The binder covered an exposed strand near the N-terminus of a gammaproteobacterial plasmid stabilization protein, together with the helical surface beside it. The strand offered backbone hydrogen bonds, while the helices presented both hydrophobic and polar side chains.

Target sequence: MSTVQYSRTAIKGIQKLPANIADQFRTAFQEIADNRGNWNVKKLAGREGYRLRIGGYRGIYKIEGEQVMVLVLDVGPHGGIYK

Starting minibinder, 94 residues: MKIIELLEKYGNFNVEFYSKFDGKERKHIVYLEKTKNGIWIPFYIADENDKGAQALTLTEEQAEKYIDFLKENIDKIKTFEDIKKVVEEFRKLQ

Computed backbone of the complex, before any changes:
């Protein structure tokens, strides 16, 4: 079981999410880190990292070695997350 | 009061640890939150909070063991980067 690193921005972002959405993001990142689950993810175009989508919210993460590093969690519809 | 009882009563709380690094006291903060799928436990160092947190999701039983393990090993954590190493040591015991 690998750790998940959250940036300071991601910690602030997860705290602003509805509780059920925050739970799903925490679960998703841990399952992604464990090579489990079937989450709605896409590789970002032209840059390092991935975008995870849950219930109209989006998170940006990357994988460094075997660790998931959560960079940004968006608290708005369709996200304020850089595309 | 046991961590499990605190989580059932309050849902979330902090545990603070203190260590010494280069003559300076450093405050370590472990946040515990009961979630649908276990206890979510980010760990950070107060004066390195710009680095973010290393987080695990553990069972209630594992969370008790993890906090005990950190109490015994907090002096191994000098900087944020050391958190991953100590957490990895804990995982190998599980």
């Amino acid at each position: 079981m690998s750790t998940v690193q959250y940036s300071r921005t991601a910690i602030k972002g997860i705290q602003k999410l509805p509780a059920n959405i925050a739970d799903q993001f925490r679960t998703a990142f841990q399952e992604i880190a464990d090579n489990r689950g079937n989450w709605n993810v896409k590789k970002l175009a032209g840059r390092e990292g991935y975008r995870l989508r849950i219930g109209g919210y989006r998170g940006i993460y990357k994988i460094e070695g075997e660790q998931v590093m959560v960079l940004v969690l968006d608290v708005g519809p369709h996200g304020g997350i850089y595309k | 009061m046991k961590i499990i009882e605190l989580l059932e009563k309050y849902g979330n709380f902090n545990v603070e640890f203190y260590s010494k690094f280069d003559g300076k006291e450093r405050k370590h903060i472990v946040y515990l939150e009961k979630t649908k799928n276990g206890i979510w436990i980010p760990f950070y160092i107060a004066d390195e909070n710009d680095k973010g947190a290393q987080a695990l999701t553990l069972t209630e039983e594992q969370a008790e063991k993890y906090i005990d393990f950190l109490k015994e090993n907090i002096d191994k954590i000098k900087t944020f980067e050391d958190i991953k190493k100590v957490v990895e040591e804990f995982r190998k015991l599980q």

The binder's fourth strand paired with the target's strand through Ala53 and Ala55, and its Trp40 lay against the helical surface. All structures and binding effects described here were computed, and none was measured.

## Mutant 1: Ala53Gln

In simulations of the complex, Ala53Gln bound far less favorably than the starting design, which remained the current lead. Alanine had shared a backbone hydrogen bond with target Tyr6 and rested against target Ile11. The mutant had no reliable pose, suggesting too little room for glutamine.

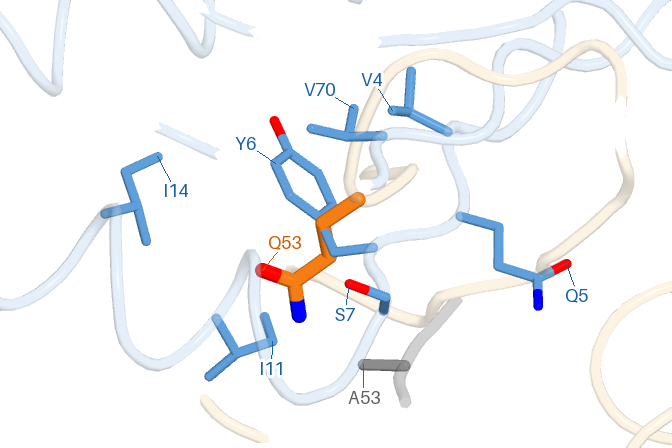
Ala53Gln overlaid on the earlier pose near target Tyr6 and Ile11, with the old side chain gray, the new one orange and target residues blue. Each close-up shows one of several predicted models, with close polar atoms joined by dashes; the discussion ignores those that don't recur across predictions.

## Mutant 2: Glu33Ser/Gln54Ser

Against the current lead, Glu33Ser/Gln54Ser was predicted to be far weaker. Glu33, on the binder's second strand, had formed a salt bridge with target Arg26, and Gln54 had hydrogen-bonded to target Thr3, Gln5 and Gln67. Serines may have been too short to reach, but the pose was uncertain and neither mutation was tested alone.

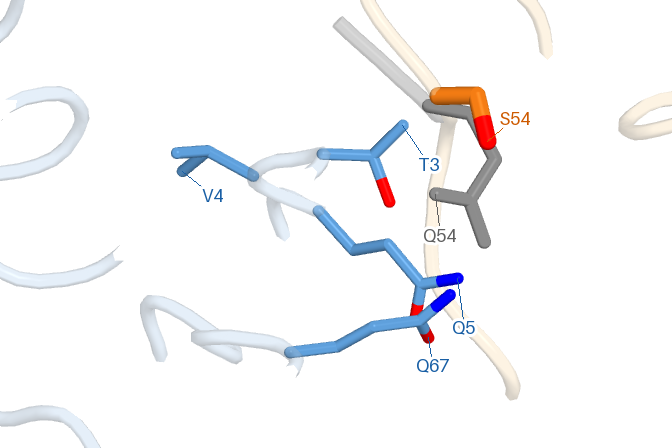
Gln54Ser beside target Thr3, Gln5 and Gln67.

## Mutant 3: Gly52Glu

With Gly52Glu, modelled binding was much weaker than in the current lead. This loop glycine had only grazed target Tyr6, Ser7 and Arg8. No dependable pose emerged for the mutant, so contacts could not explain the loss.

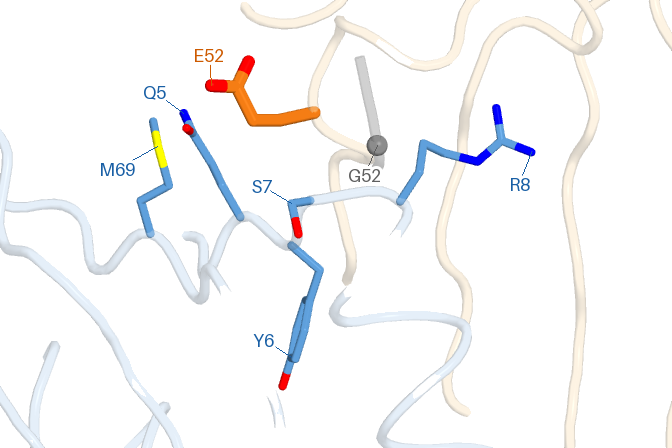
Gly52Glu near target Tyr6, Ser7 and Arg8.

## Mutant 4: Gly52Tyr

Assessed computationally, Gly52Tyr performed about like the current lead and was not kept. Tyrosine lay against target Gln5, Tyr6, Ser7, Met69 and Leu71, but contacts with target Gln67 disappeared, perhaps offsetting the gain. Since a large ring was tolerated, glutamate's problem was more likely charge than size.

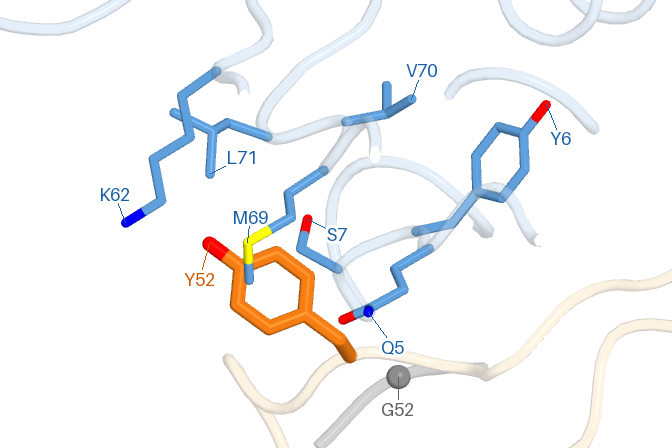
Gly52Tyr near target Gln5, Tyr6, Met69 and Leu71.

## Mutant 5: Leu56Trp

Leu56Trp greatly helped predicted binding and became the current lead. On the binder's pairing strand, leucine had contacted only target Thr3, whereas tryptophan reached target Met1 as well. Its broad ring probably buried more of the target's N-terminus.

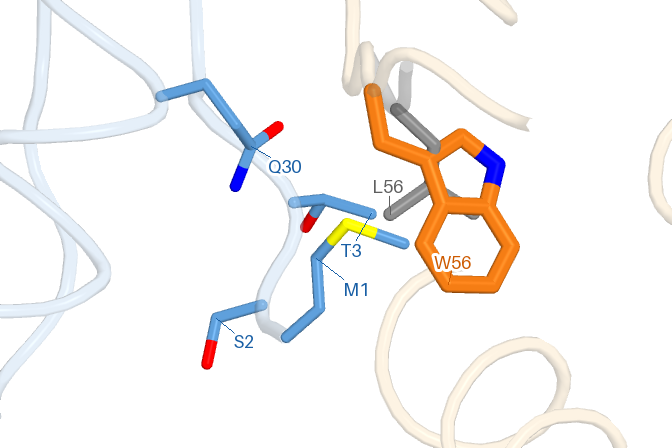
Leu56Trp beside target Met1 and Thr3.

## Mutant 6: Lys51Glu/Phe80Tyr

Lys51Glu/Phe80Tyr seemed to hurt modelled binding badly. The binder's loop residue 51 lost a backbone hydrogen bond to target Gln5. On its third helix, Phe80 had leaned on that same glutamine, but tyrosine made no lasting contact. The charge reversal, the added hydroxyl or both could have been responsible.

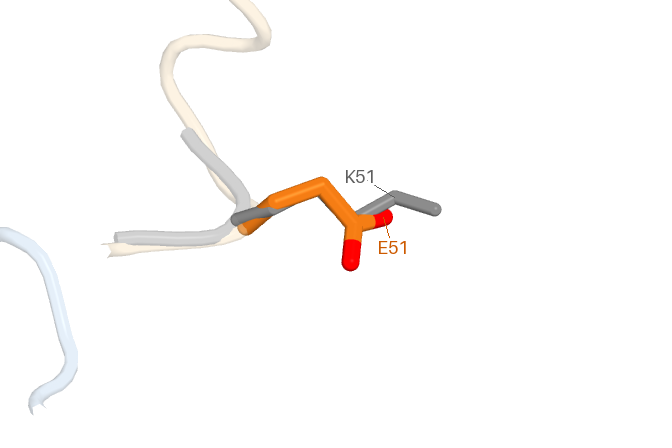
Lys51Glu, with no target residue close enough to be drawn.

## Mutant 7: Ala55Gln/Thr57Arg

In simulations, Ala55Gln/Thr57Arg bound far less favorably than the current lead. Ala55 had paired with the backbone of target Val4 and nestled against target Tyr6, while Thr57 had skimmed target Met1 and Gln30. The mutant could not be placed reliably. Either longer side chain might have crowded the interface.

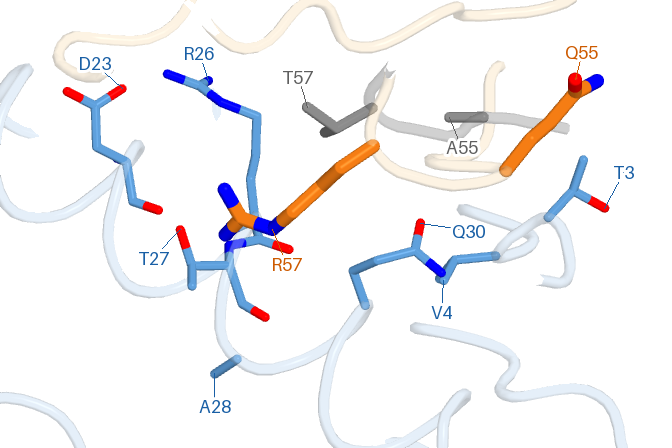
Ala55Gln/Thr57Arg overlaid on the earlier pose near target Val4, Arg26 and Gln30.

## Mutant 8: Ala53Gly/Gln54Ile

Compared with the current lead, Ala53Gly/Gln54Ile was computed to be much weaker. Glycine kept the backbone bond to target Tyr6. Isoleucine packed against target Thr3 and Gln5 but gave up glutamine's hydrogen bonds. Those lost bonds or a strand loosened by glycine were both possible causes, which this pair could not separate.

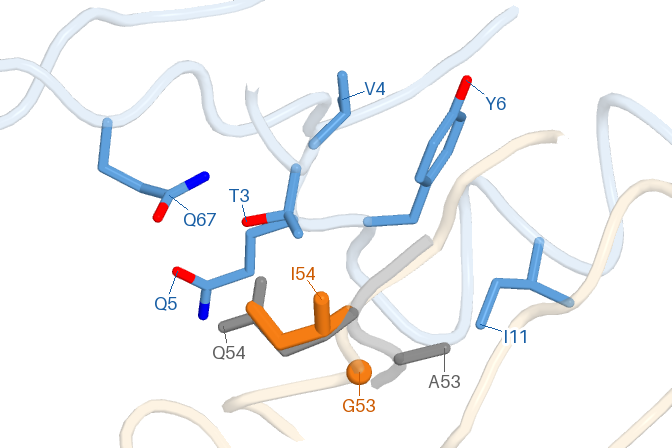
Ala53Gly/Gln54Ile near target Thr3, Gln5, Tyr6 and Ile11.

## Mutant 9: Trp56Met

In the Trp56Met mutant, the predicted hold on the target was weaker than in the current lead. Like the original leucine, methionine touched target Thr3 but missed Met1, supporting the idea that tryptophan helped by spanning both.

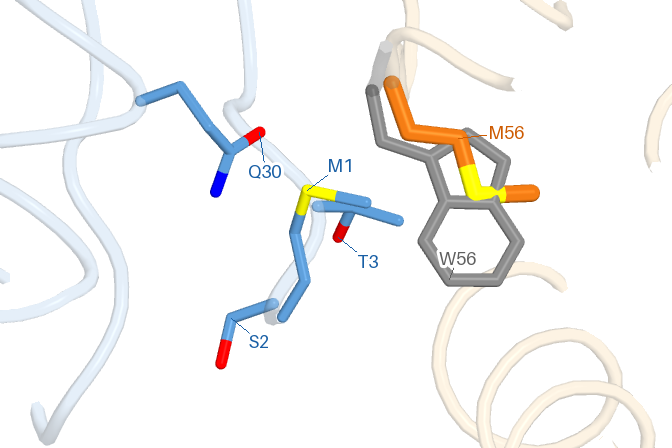
Trp56Met beside target Met1 and Thr3.

## Mutant 10: Lys51Ala/Gln62Trp

When modelled, Lys51Ala/Gln62Trp fell far short of the current lead. Position 51 again lost its backbone bond to target Gln5. On the binder's second helix, Gln62 had brushed target Met1, while tryptophan found no stable partner. Binder Trp40 also parted from target Ile14, and binder Phe80 from target Gln5, suggesting a wider shift that either mutation could have caused.

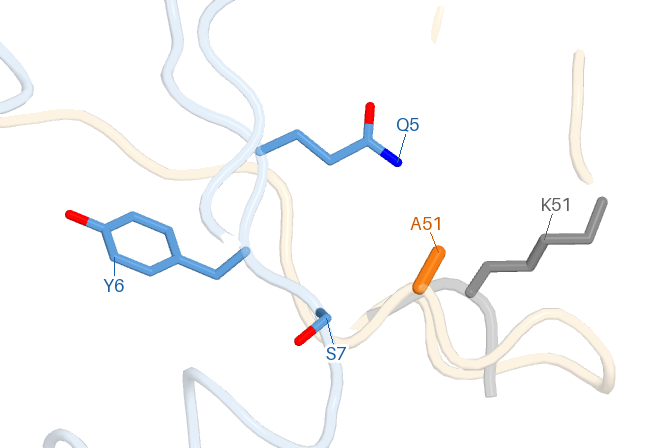
Lys51Ala near target Gln5, Tyr6 and Ser7.

## Mutant 11: Asn49Ser

Asn49Ser helped computed binding and joined Trp56 in the current lead. At this loop position, both residues made only glancing contact with target Arg8, leaving the gain unexplained. Binder Lys51 lost its backbone bond to target Gln5 here too, so that bond was apparently dispensable.

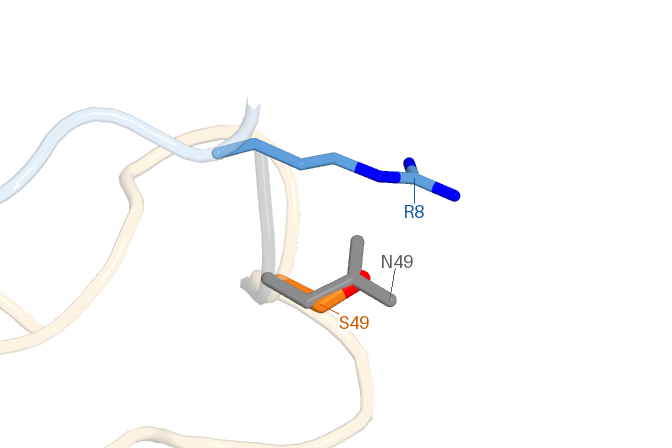
Asn49Ser beside target Arg8.

## Mutant 12: Gln54Ile/Thr57Ile

Gln54Ile/Thr57Ile appeared to improve predicted binding, and both mutations were carried forward. Ile54 again traded hydrogen bonds for packing against target Thr3 and Gln5. Where threonine had hardly engaged, Ile57 settled against target Arg26 and Gln30, with a backbone hydrogen bond to the latter. Binder Glu33 regained its salt bridge to target Arg26, and binder Lys84 hydrogen-bonded to target Gln5.

Isoleucine suits strands and can cover the nonpolar stems of polar side chains, although neither mutation could be credited alone. Its acceptance at position 54 made glycine the likelier culprit in Ala53Gly/Gln54Ile.

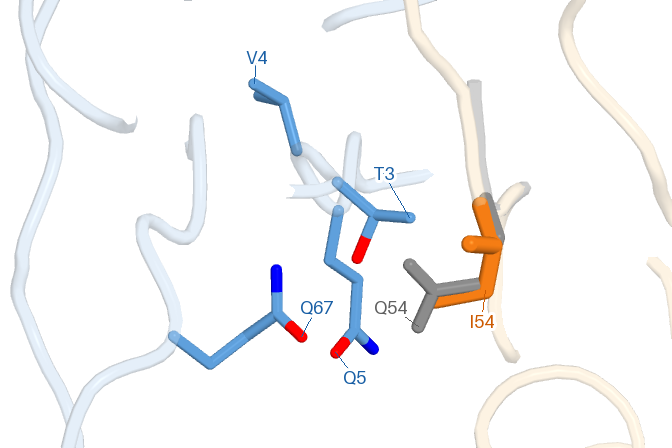
Gln54Ile beside target Thr3, Gln5 and Gln67.

## Mutant 13: Trp40Asp

In simulations, Trp40Asp bound far less favorably than the current lead. From the binder's third strand, tryptophan had covered target Tyr6, Ile11, Ile14 and Arg26. Aspartate gave no trustworthy pose, probably because a small, charged group could not cover this largely hydrophobic patch.

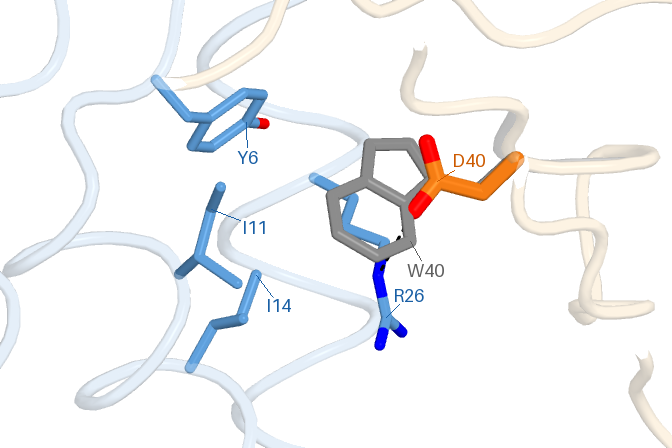
Trp40Asp among target Tyr6, Ile11, Ile14 and Arg26.

## Mutant 14: Ala55Met/Gln62Trp

Set against the current lead, Ala55Met/Gln62Trp was predicted to be far weaker. Methionine kept alanine's contacts with target Val4 and Tyr6, but position 62 lost its packing against target Met1. Binder Trp40 also lost contact with target Tyr6, Ile11 and Ile14. Methionine may have displaced it, although the earlier mutant containing Gln62Trp had disturbed Trp40 too.

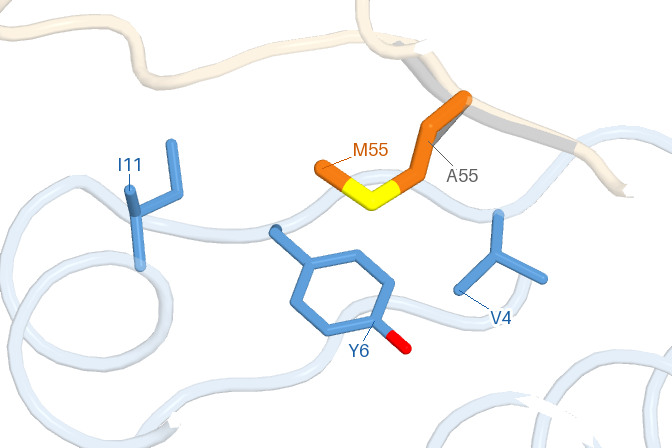
Ala55Met near target Val4, Tyr6 and Ile11.

## Mutant 15: Phe80Val

With Phe80Val, modelled binding was weaker than in the current lead. The aromatic ring had rested on target Gln5, which the shorter valine scarcely reached. New contacts elsewhere, with target Ile11 and Thr3, apparently did not compensate.

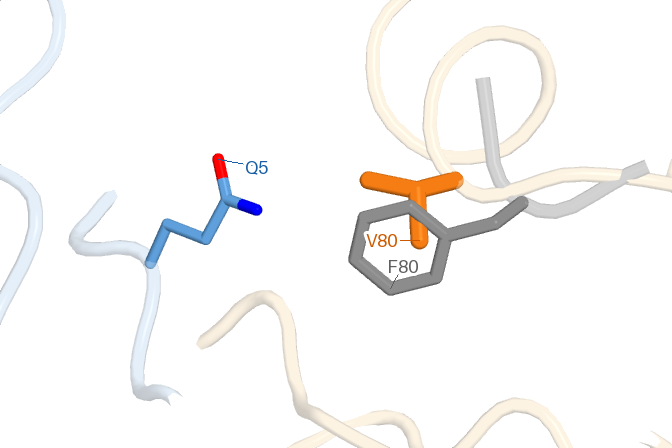
Phe80Val near target Gln5.

## Mutant 16: Ile57Val

Assessed by computation, Ile57Val greatly underperformed the current lead. Valine preserved the packing and backbone bond with target Gln30 but no longer reached target Arg26. Isoleucine's one extra carbon therefore seemed important for bridging the two.

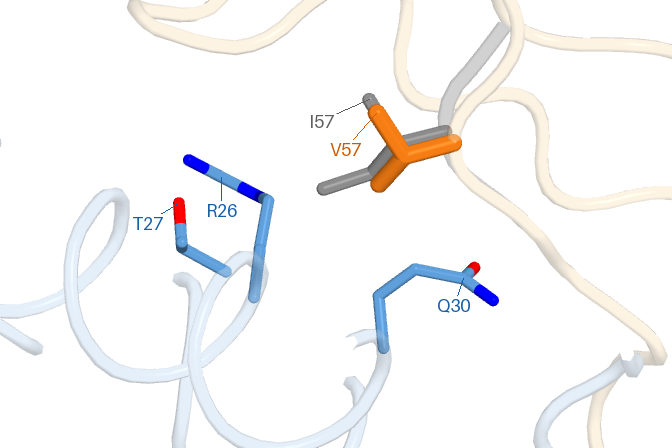
Ile57Val beside target Arg26, Thr27 and Gln30.

## What the target wanted

The best design combined Asn49Ser/Gln54Ile/Leu56Trp/Thr57Ile and was predicted to bind far better than the start. Its interface was modelled with confidence and included a hydrogen bond from binder Ser49 to target Arg8.

Final sequence: MKIIELLEKYGNFNVEFYSKFDGKERKHIVYLEKTKNGIWIPFYIADESDKGAIAWILTEEQAEKYIDFLKENIDKIKTFEDIKKVVEEFRKLQ

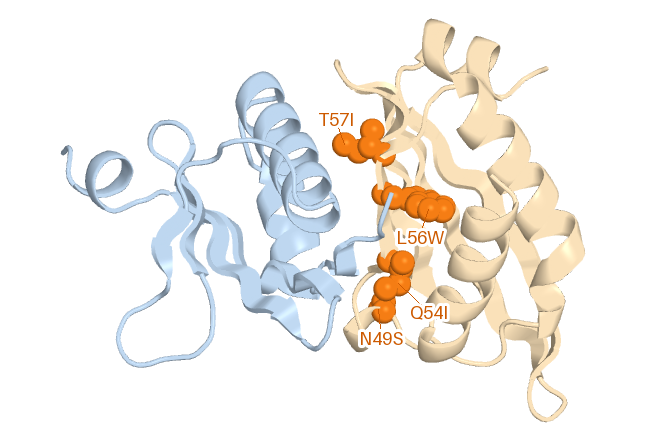
The whole final complex, with the target pale blue, the binder pale orange and side chains that differ from the start as orange spheres.

The predictions favored a binder strand paired with target Val4 and Tyr6, carrying small alanines at positions 53 and 55. Around these they favored larger hydrophobic residues: tryptophan at 56 across target Met1 and Thr3, and isoleucine at 57 against target Arg26 and Gln30, accompanied by isoleucine at 54. Elsewhere on the binder, they preferred Trp40 over the hydrophobic patch, Phe80 against target Gln5 and serine at 49, with Glu33 retained opposite target Arg26.

They disfavored acidic residues at binder positions 40 and 52, and smaller side chains at 56, 57 and 80. They also argued against added bulk at 53 and, on the evidence of double mutants only, at 55.